Q: The target is a CBS domain-containing protein from Nocardia.

Target sequence: MTTAMLPPPPIHHPLEIPQHAVGVIHRVRDAVRALPAPTLPRDMLAATTVGDLAFTHVIDARTLAVVARKDRHIQPIAAMITEHLLGVTATVVGSAIMVTLR

Starting minibinder: MLTERERRRKRRELRRAMREELREHARAANEAPDGPDSPSQRRRHREMFQLIRDSYARWIAAL

In silico complex, binder last:
């Protein structure tokens, strides 16, 4: 199977259009997902991204939850977010990394 | 200011969007080539799904 598929358009919530800040947090989610995966001894593929290692969910207009699929990736992903994205704070809360707009 | 009919329609749309988001995350978890899920991975998936449901419930309640 070699058929290429276009990526789907970003999903947004039509009922949230009056909340313009929601657009910023969706751009943050996309940026987080596109970050290079942290360098770990067992992750040899250079093309792996944070989106491959974690689930993301927009909680509200200022808050993104990032949940690593494996415990060993939680802190390295939080560090990647902190080091590469300006204007956010990344805090580990329980099983999730809570990314908040400053 | 929304009418009652508009609020009902928006609730339905939000519930549909929630189900779509949950399905997308479930598909991504099943397609990951990480091997079998451990108990802690399954717990994290349940917690993620609960976070999603809670977010949509808050948005629906705000209508």
């Amino acid at each position: 199977m070699t058929t290429a598929m276009l990526p789907p358009p970003p999903i947004h919530h039509p009922l949230e259009i009056p909340q313009h800040a929601v657009g910023v947090i969706h751009r943050v989610r996309d940026a987080v997902r596109a970050l290079p995966a942290p360098t770990l001894p067992r992750d040899m593929l250079a093309a792996t991204t944070v989106g491959d290692l974690a689930f993301t969910h927009v909680i509200d207009a200022r808050t993104l939850a990032v949940v690593a699929r494996k415990d060993r990736h939680i802190q390295p992903i939080a560090a990647m977010i902190t080091e590469h994205l300006l204007g956010v704070t990344a805090t580990v809360v329980g099983s999730a990394i809570m990314v908040t707009l400053r | 200011m929304l009418t009652e009919r508009e609020r009902r329609r928006k609730r339905r749309e939000l519930r549909r969007a929630m189900r779509e988001e949950l399905r997308e995350h479930a598909r991504a978890a099943n397609e990951a080539p990480d091997g079998p899920d451990s108990p802690s991975q399954r717990r994290r998936h349940r917690e993620m799904f609960q976070l999603i449901r809670d977010s949509y419930a808050r948005w629906i309640a705000a209508l």

All structures and changes in binding here are computed predictions, unconfirmed by measurement.

What do the binder substitutions L14Y and E21D do?

A: The mutant comes out behind the starting design in the prediction. On the binder's first helix, L14 has no steady target contact, while E21 lies against target H57 and hydrogen-bonds to it. The mutant cannot be placed reliably. Aspartate may be too short for that bond, though the two substitutions are not separated.

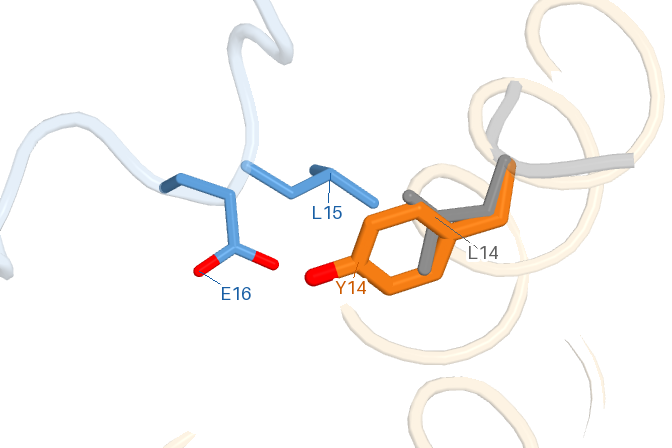
L14Y laid onto the earlier pose near target L15 and E16, with the old side chain gray, the new one orange and target residues blue. In every panel, a dashed line is a polar contact in that particular model; only those that persist from model to model count as bonds in the text.

Q: What about K10V, Q41N and R58A together?

A: The predicted effect is strongly negative. Binder K10 has no steady partner. On the second helix, Q41 grazes target R69 and K70, and R58 hydrogen-bonds to the backbone of target I59. Losing that bond is a plausible cost, but the new pose is uncertain and any of the three could contribute.

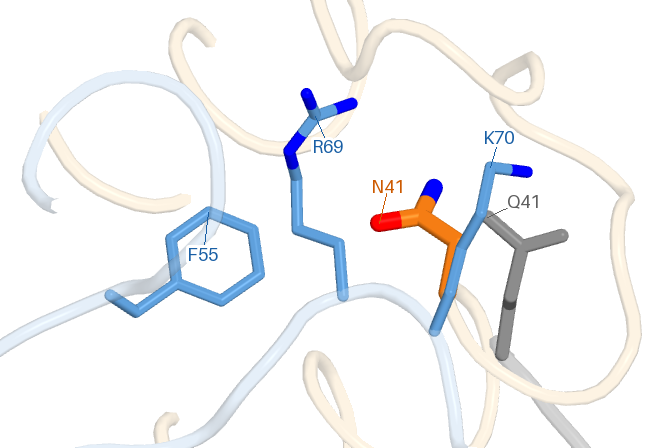
Q41N laid onto the earlier pose, with target F55, R69 and K70.

Q: And M48F alone?

A: It is about level by the score, so the start remains the running best. Binder M48, on the second helix, rests on target strand residues F55, T56, H57 and V67. Phenylalanine meets the same residues in a shifted pose, suggesting that either large hydrophobic side chain suits this patch.

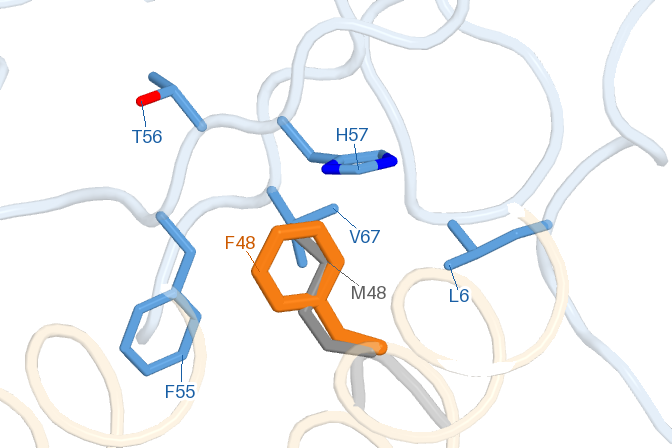
M48F with target F55, T56, H57 and V67, the old binder laid onto the new pose.

Q: How does I52Y with W59N fare?

A: It falls far behind in the prediction, with no dependable pose. Binder I52 normally sits against target H57, and W59 brushes target V58, I59 and D60. Tyrosine may crowd the histidine, or asparagine may give up useful nonpolar surface.

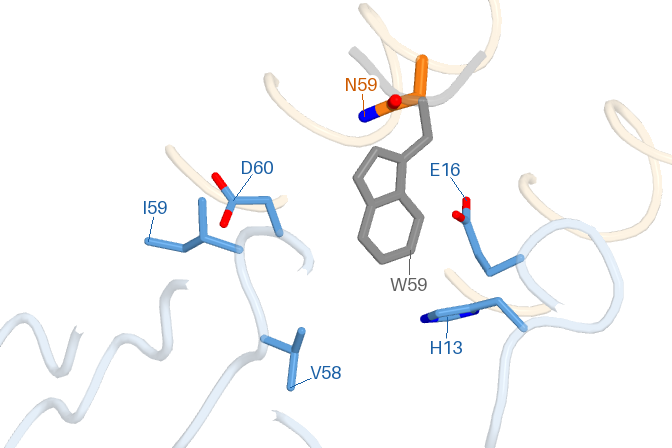
W59N laid onto the earlier pose, with target V58, I59 and D60.

Q: What happens with L14I and E21L?

A: This mutant is far inferior by the score, and its placement is unresolved. Binder L14 has no steady contact to lose, but leucine at position 21 cannot reproduce glutamate's hydrogen bond to target H57, making that the likelier cause.

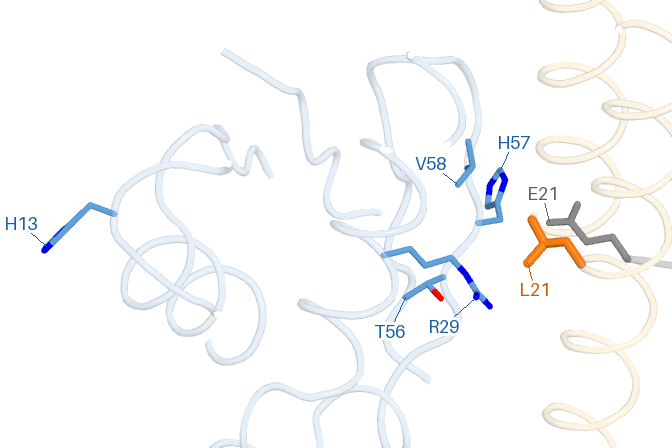
E21L with target T56, H57 and V58.

Q: Where does E13M stand?

A: The predicted effect is roughly neutral, and the substitution is not kept. The pose shifts, but neither glutamate nor methionine at this spot on the binder's first helix makes lasting contact with the target.

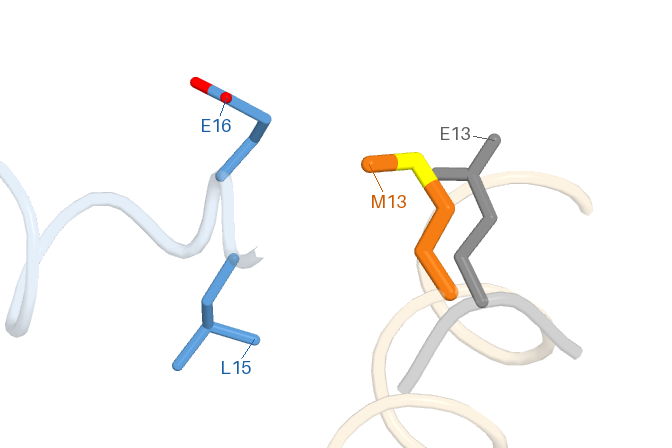
E13M with target L15 and E16.

Q: What does E21T do by itself?

A: Its predicted effect is strongly negative. No reliable pose remains, and here binder position 21 alone is responsible. Together with the aspartate and leucine mutants, this suggests that bonding to target H57 takes both glutamate's reach and its carboxylate.

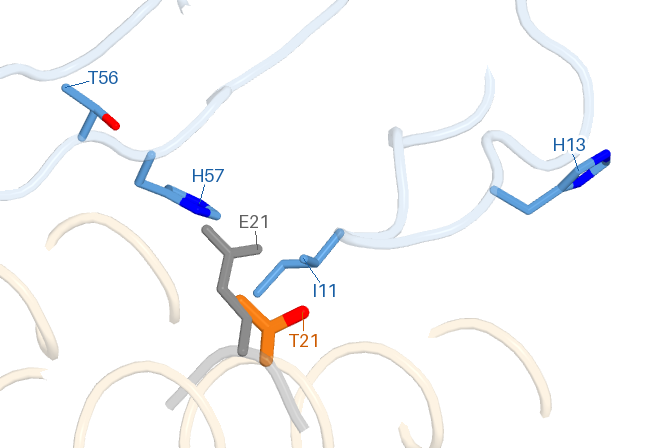
E21T with target T56 and H57.

Q: How about L14I with H25R?

A: The pair comes out far behind in the prediction. Binder L14 has no regular partner, whereas H25, further along the first helix, leans on target F55 and hydrogen-bonds to the backbone of T56. A long, charged arginine may fit poorly where the compact ring sits, but the mutant has no trustworthy pose and H25R is not isolated.

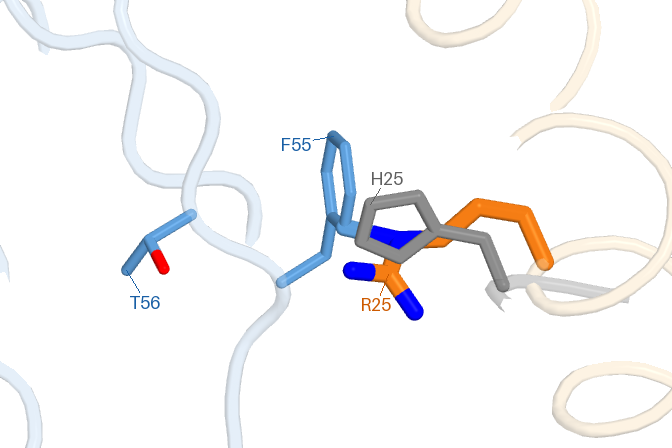
H25R with target F55 and T56.

Q: What comes of R44E and M48T?

A: The mutant is far inferior by the score. Binder R44, on the second helix, forms a salt bridge with target D71, hydrogen-bonds to the backbone of A68 and R69, and touches V67, K70 and S95. Glutamate would put a negative charge beside that aspartate, while threonine at binder position 48 would cover less of target F55 and V67. Either could explain why no clear pose emerges.

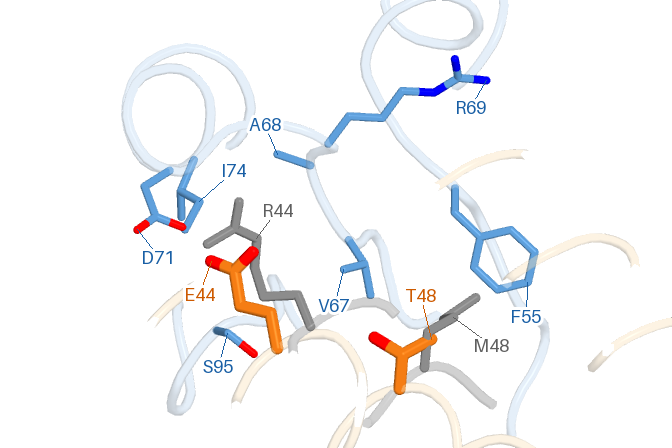
R44E and M48T with target F55, V67, A68, R69 and D71.

Q: And Y56N combined with R58M?

A: The predicted effect is large and negative. Near the end of the binder's second helix, Y56 lies against target H57 and R58 bonds to the backbone of target I59. Asparagine lacks the aromatic surface, and methionine's side chain cannot donate that hydrogen bond. Both losses may matter, though the mutant's placement is uncertain.

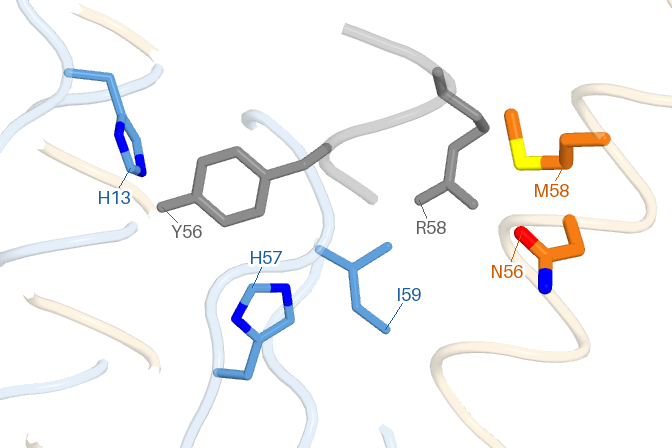
Y56N and R58M laid onto the earlier pose, with target H57 and I59.

Q: What does Q41E do?

A: It comes out far ahead in the prediction and becomes the running best. Glutamine at binder position 41 only skims target loop residues R69 and K70. In a shifted pose, glutamate settles against K70 and forms a salt bridge with it. The two side chains are nearly the same size, so the gain probably comes from offering a negative charge to this basic loop.

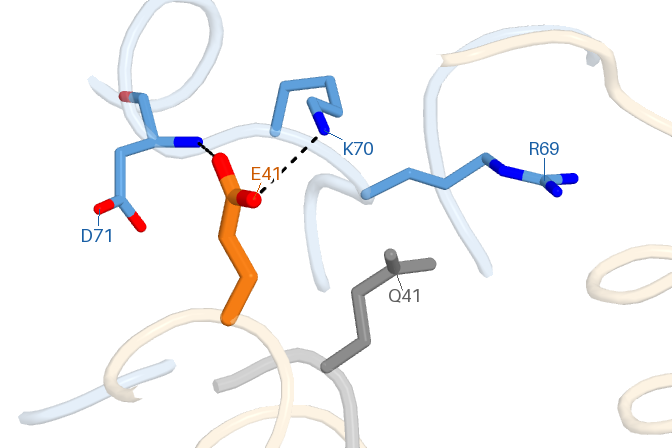
Q41E with target R69, K70 and D71.

Q: From that design, how do E41V and R44Y fare?

A: They leave the mutant far inferior to the running best by the score. Valine cannot keep binder E41's salt bridge to target K70, nor tyrosine binder R44's to target D71. No convincing pose is found, plausibly because both neighbouring charge pairs go at once.

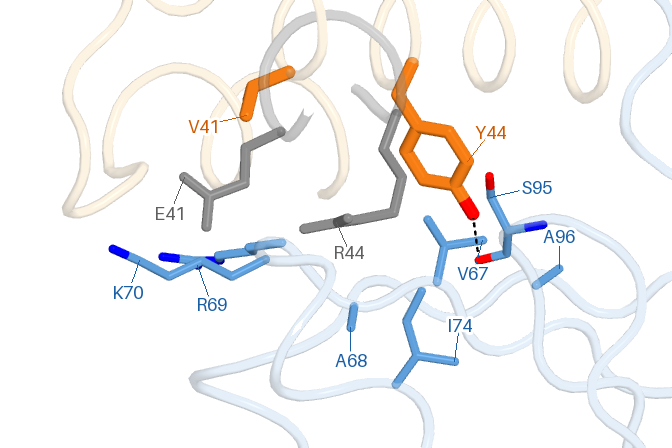
E41V and R44Y with target V67, A68, R69 and K70.

Q: What about A29Y, R44Y and W59I?

A: The predicted effect is strongly negative, and the pose is unresolved. In the running best, binder A29 touches target F55 and bonds through its own backbone to target R69. Binder W59 rests on target I59 and hydrogen-bonds to its backbone. Tyrosine may be too bulky at position 29, R44Y removes the charge facing target D71, and isoleucine lacks tryptophan's ring NH. Their shares cannot be told apart.

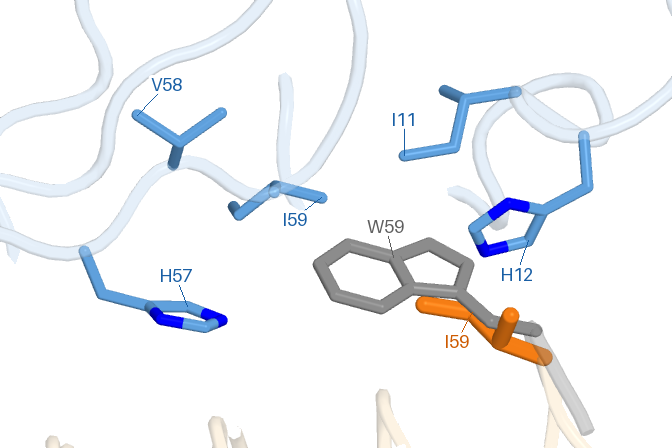
W59I laid onto the earlier pose, with target H57, V58 and I59.

Q: How does R44K with E47Y compare?

A: This mutant is superior by the score, and both substitutions carry forward. Lysine at binder position 44 keeps the salt bridge to target D71, the backbone bond to A68 and the contact with V67, and now touches R69 without bonding to it. Binder position 47 trades a hydrogen bond to target S95 for tyrosine packing against V67.

The pose also shifts: binder E21 loses its packing against target H57, and binder H25 its bond to target T56. Keeping the positive charge probably makes lysine acceptable, but this mix of gains and losses does not show which substitution helps.

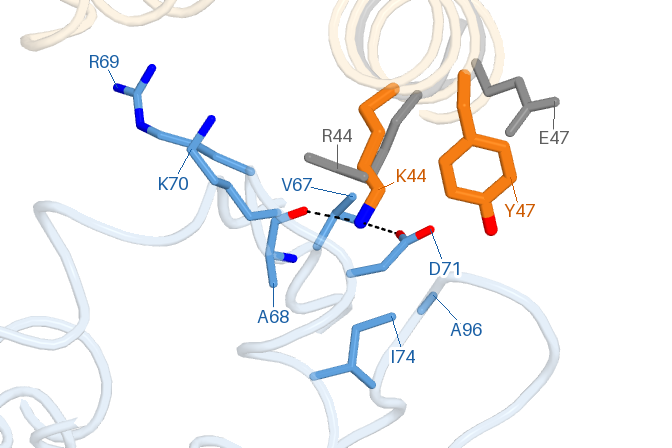
R44K and E47Y with target V67, A68, R69 and D71, the old binder laid onto the new pose.

Q: What follows from A28F, Y47E and M48F?

A: The predicted effect is positive, making this mutant the running best. On the binder's first helix, A28 touches target F55 and makes a backbone hydrogen bond to R69. Phenylalanine keeps both and spreads onto target L53, A54 and R69. Binder position 47 returns to glutamate, leaving target V67 and just grazing S95. At binder position 48, where methionine reaches target F55 and V67, phenylalanine adds H57, A65, V66 and A96.

As the pose moves, binder E21 comes to lie against target F55 and H57, and binder E24 against F55. Binder A29 and H45 lose their contact with target F55, and binder K44 its contact with target R69. Wider aromatic coverage of the strands is a plausible reason for the gain. Still, M48F alone is neutral in the starting design, so any benefit from it would depend on its surroundings, and no single substitution can take the credit.

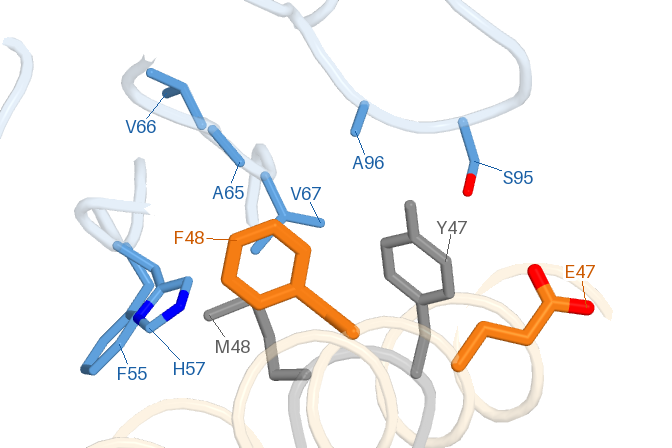
M48F and Y47E with target F55, H57, A65, V67 and S95.

Q: And E13R with R58V?

A: The mutant comes out far behind in the prediction. Binder position 13 has no steady contact with either side chain, and R58V gives up only a glancing touch on target I59. The contacts do not explain so large a drop. Valine is a poor helix former and E13R reverses a charge, so an effect on the binder's own fold is possible.

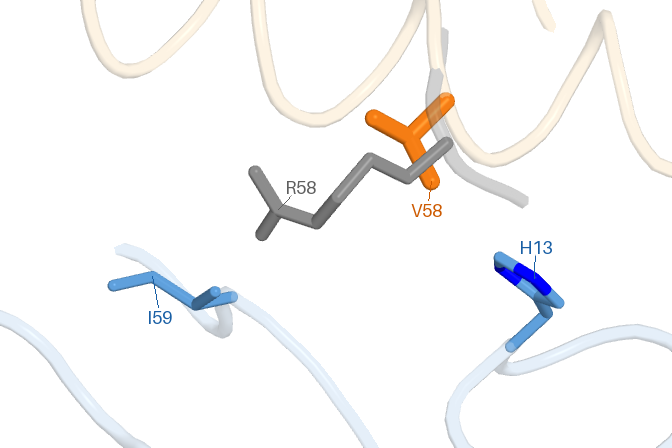
R58V with target H13 and I59.

Q: Which design ranks best overall?

A: The one carrying A28F, Q41E, R44K and M48F, with position 47 back at its original glutamate. It is far superior to the start by the score, and its interface is predicted with confidence.

Final minibinder: MLTERERRRKRRELRRAMREELREHARFANEAPDGPDSPSERRKHREFFQLIRDSYARWIAAL

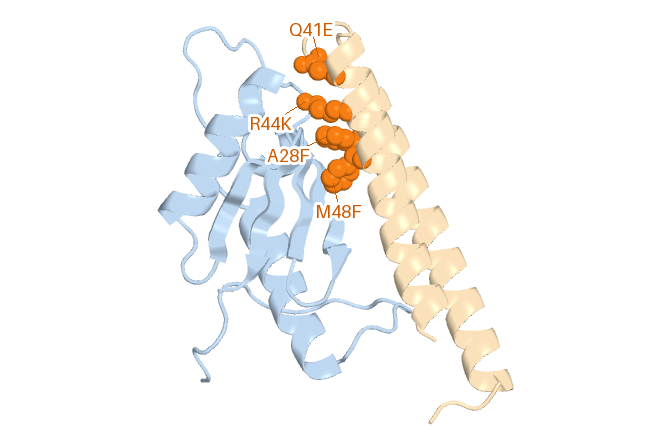
The final complex, with the target pale blue, the binder pale orange and the side chains that differ from the start as orange spheres.

Q: What does this target want from a binder?

A: The predictions favor hydrophobic cover over the target strands around F55, H57 and V67, supplied by phenylalanines at binder positions 28 and 48 alongside L51, I52 and Y56. They also favor glutamate at binder position 21, which joins binder S55 in hydrogen-bonding to target H57. Beside the strands they favor complementary charges: glutamate at binder position 41 for target K70, and lysine or arginine at 44 for target D71.

They argue against a shorter or nonpolar side chain at binder position 21. With less certainty, since these substitutions come in groups, they disfavor losing the charges at 41 and 44, shrinking position 48, enlarging A29 or I52, and replacing binder H25, Y56, R58 or W59.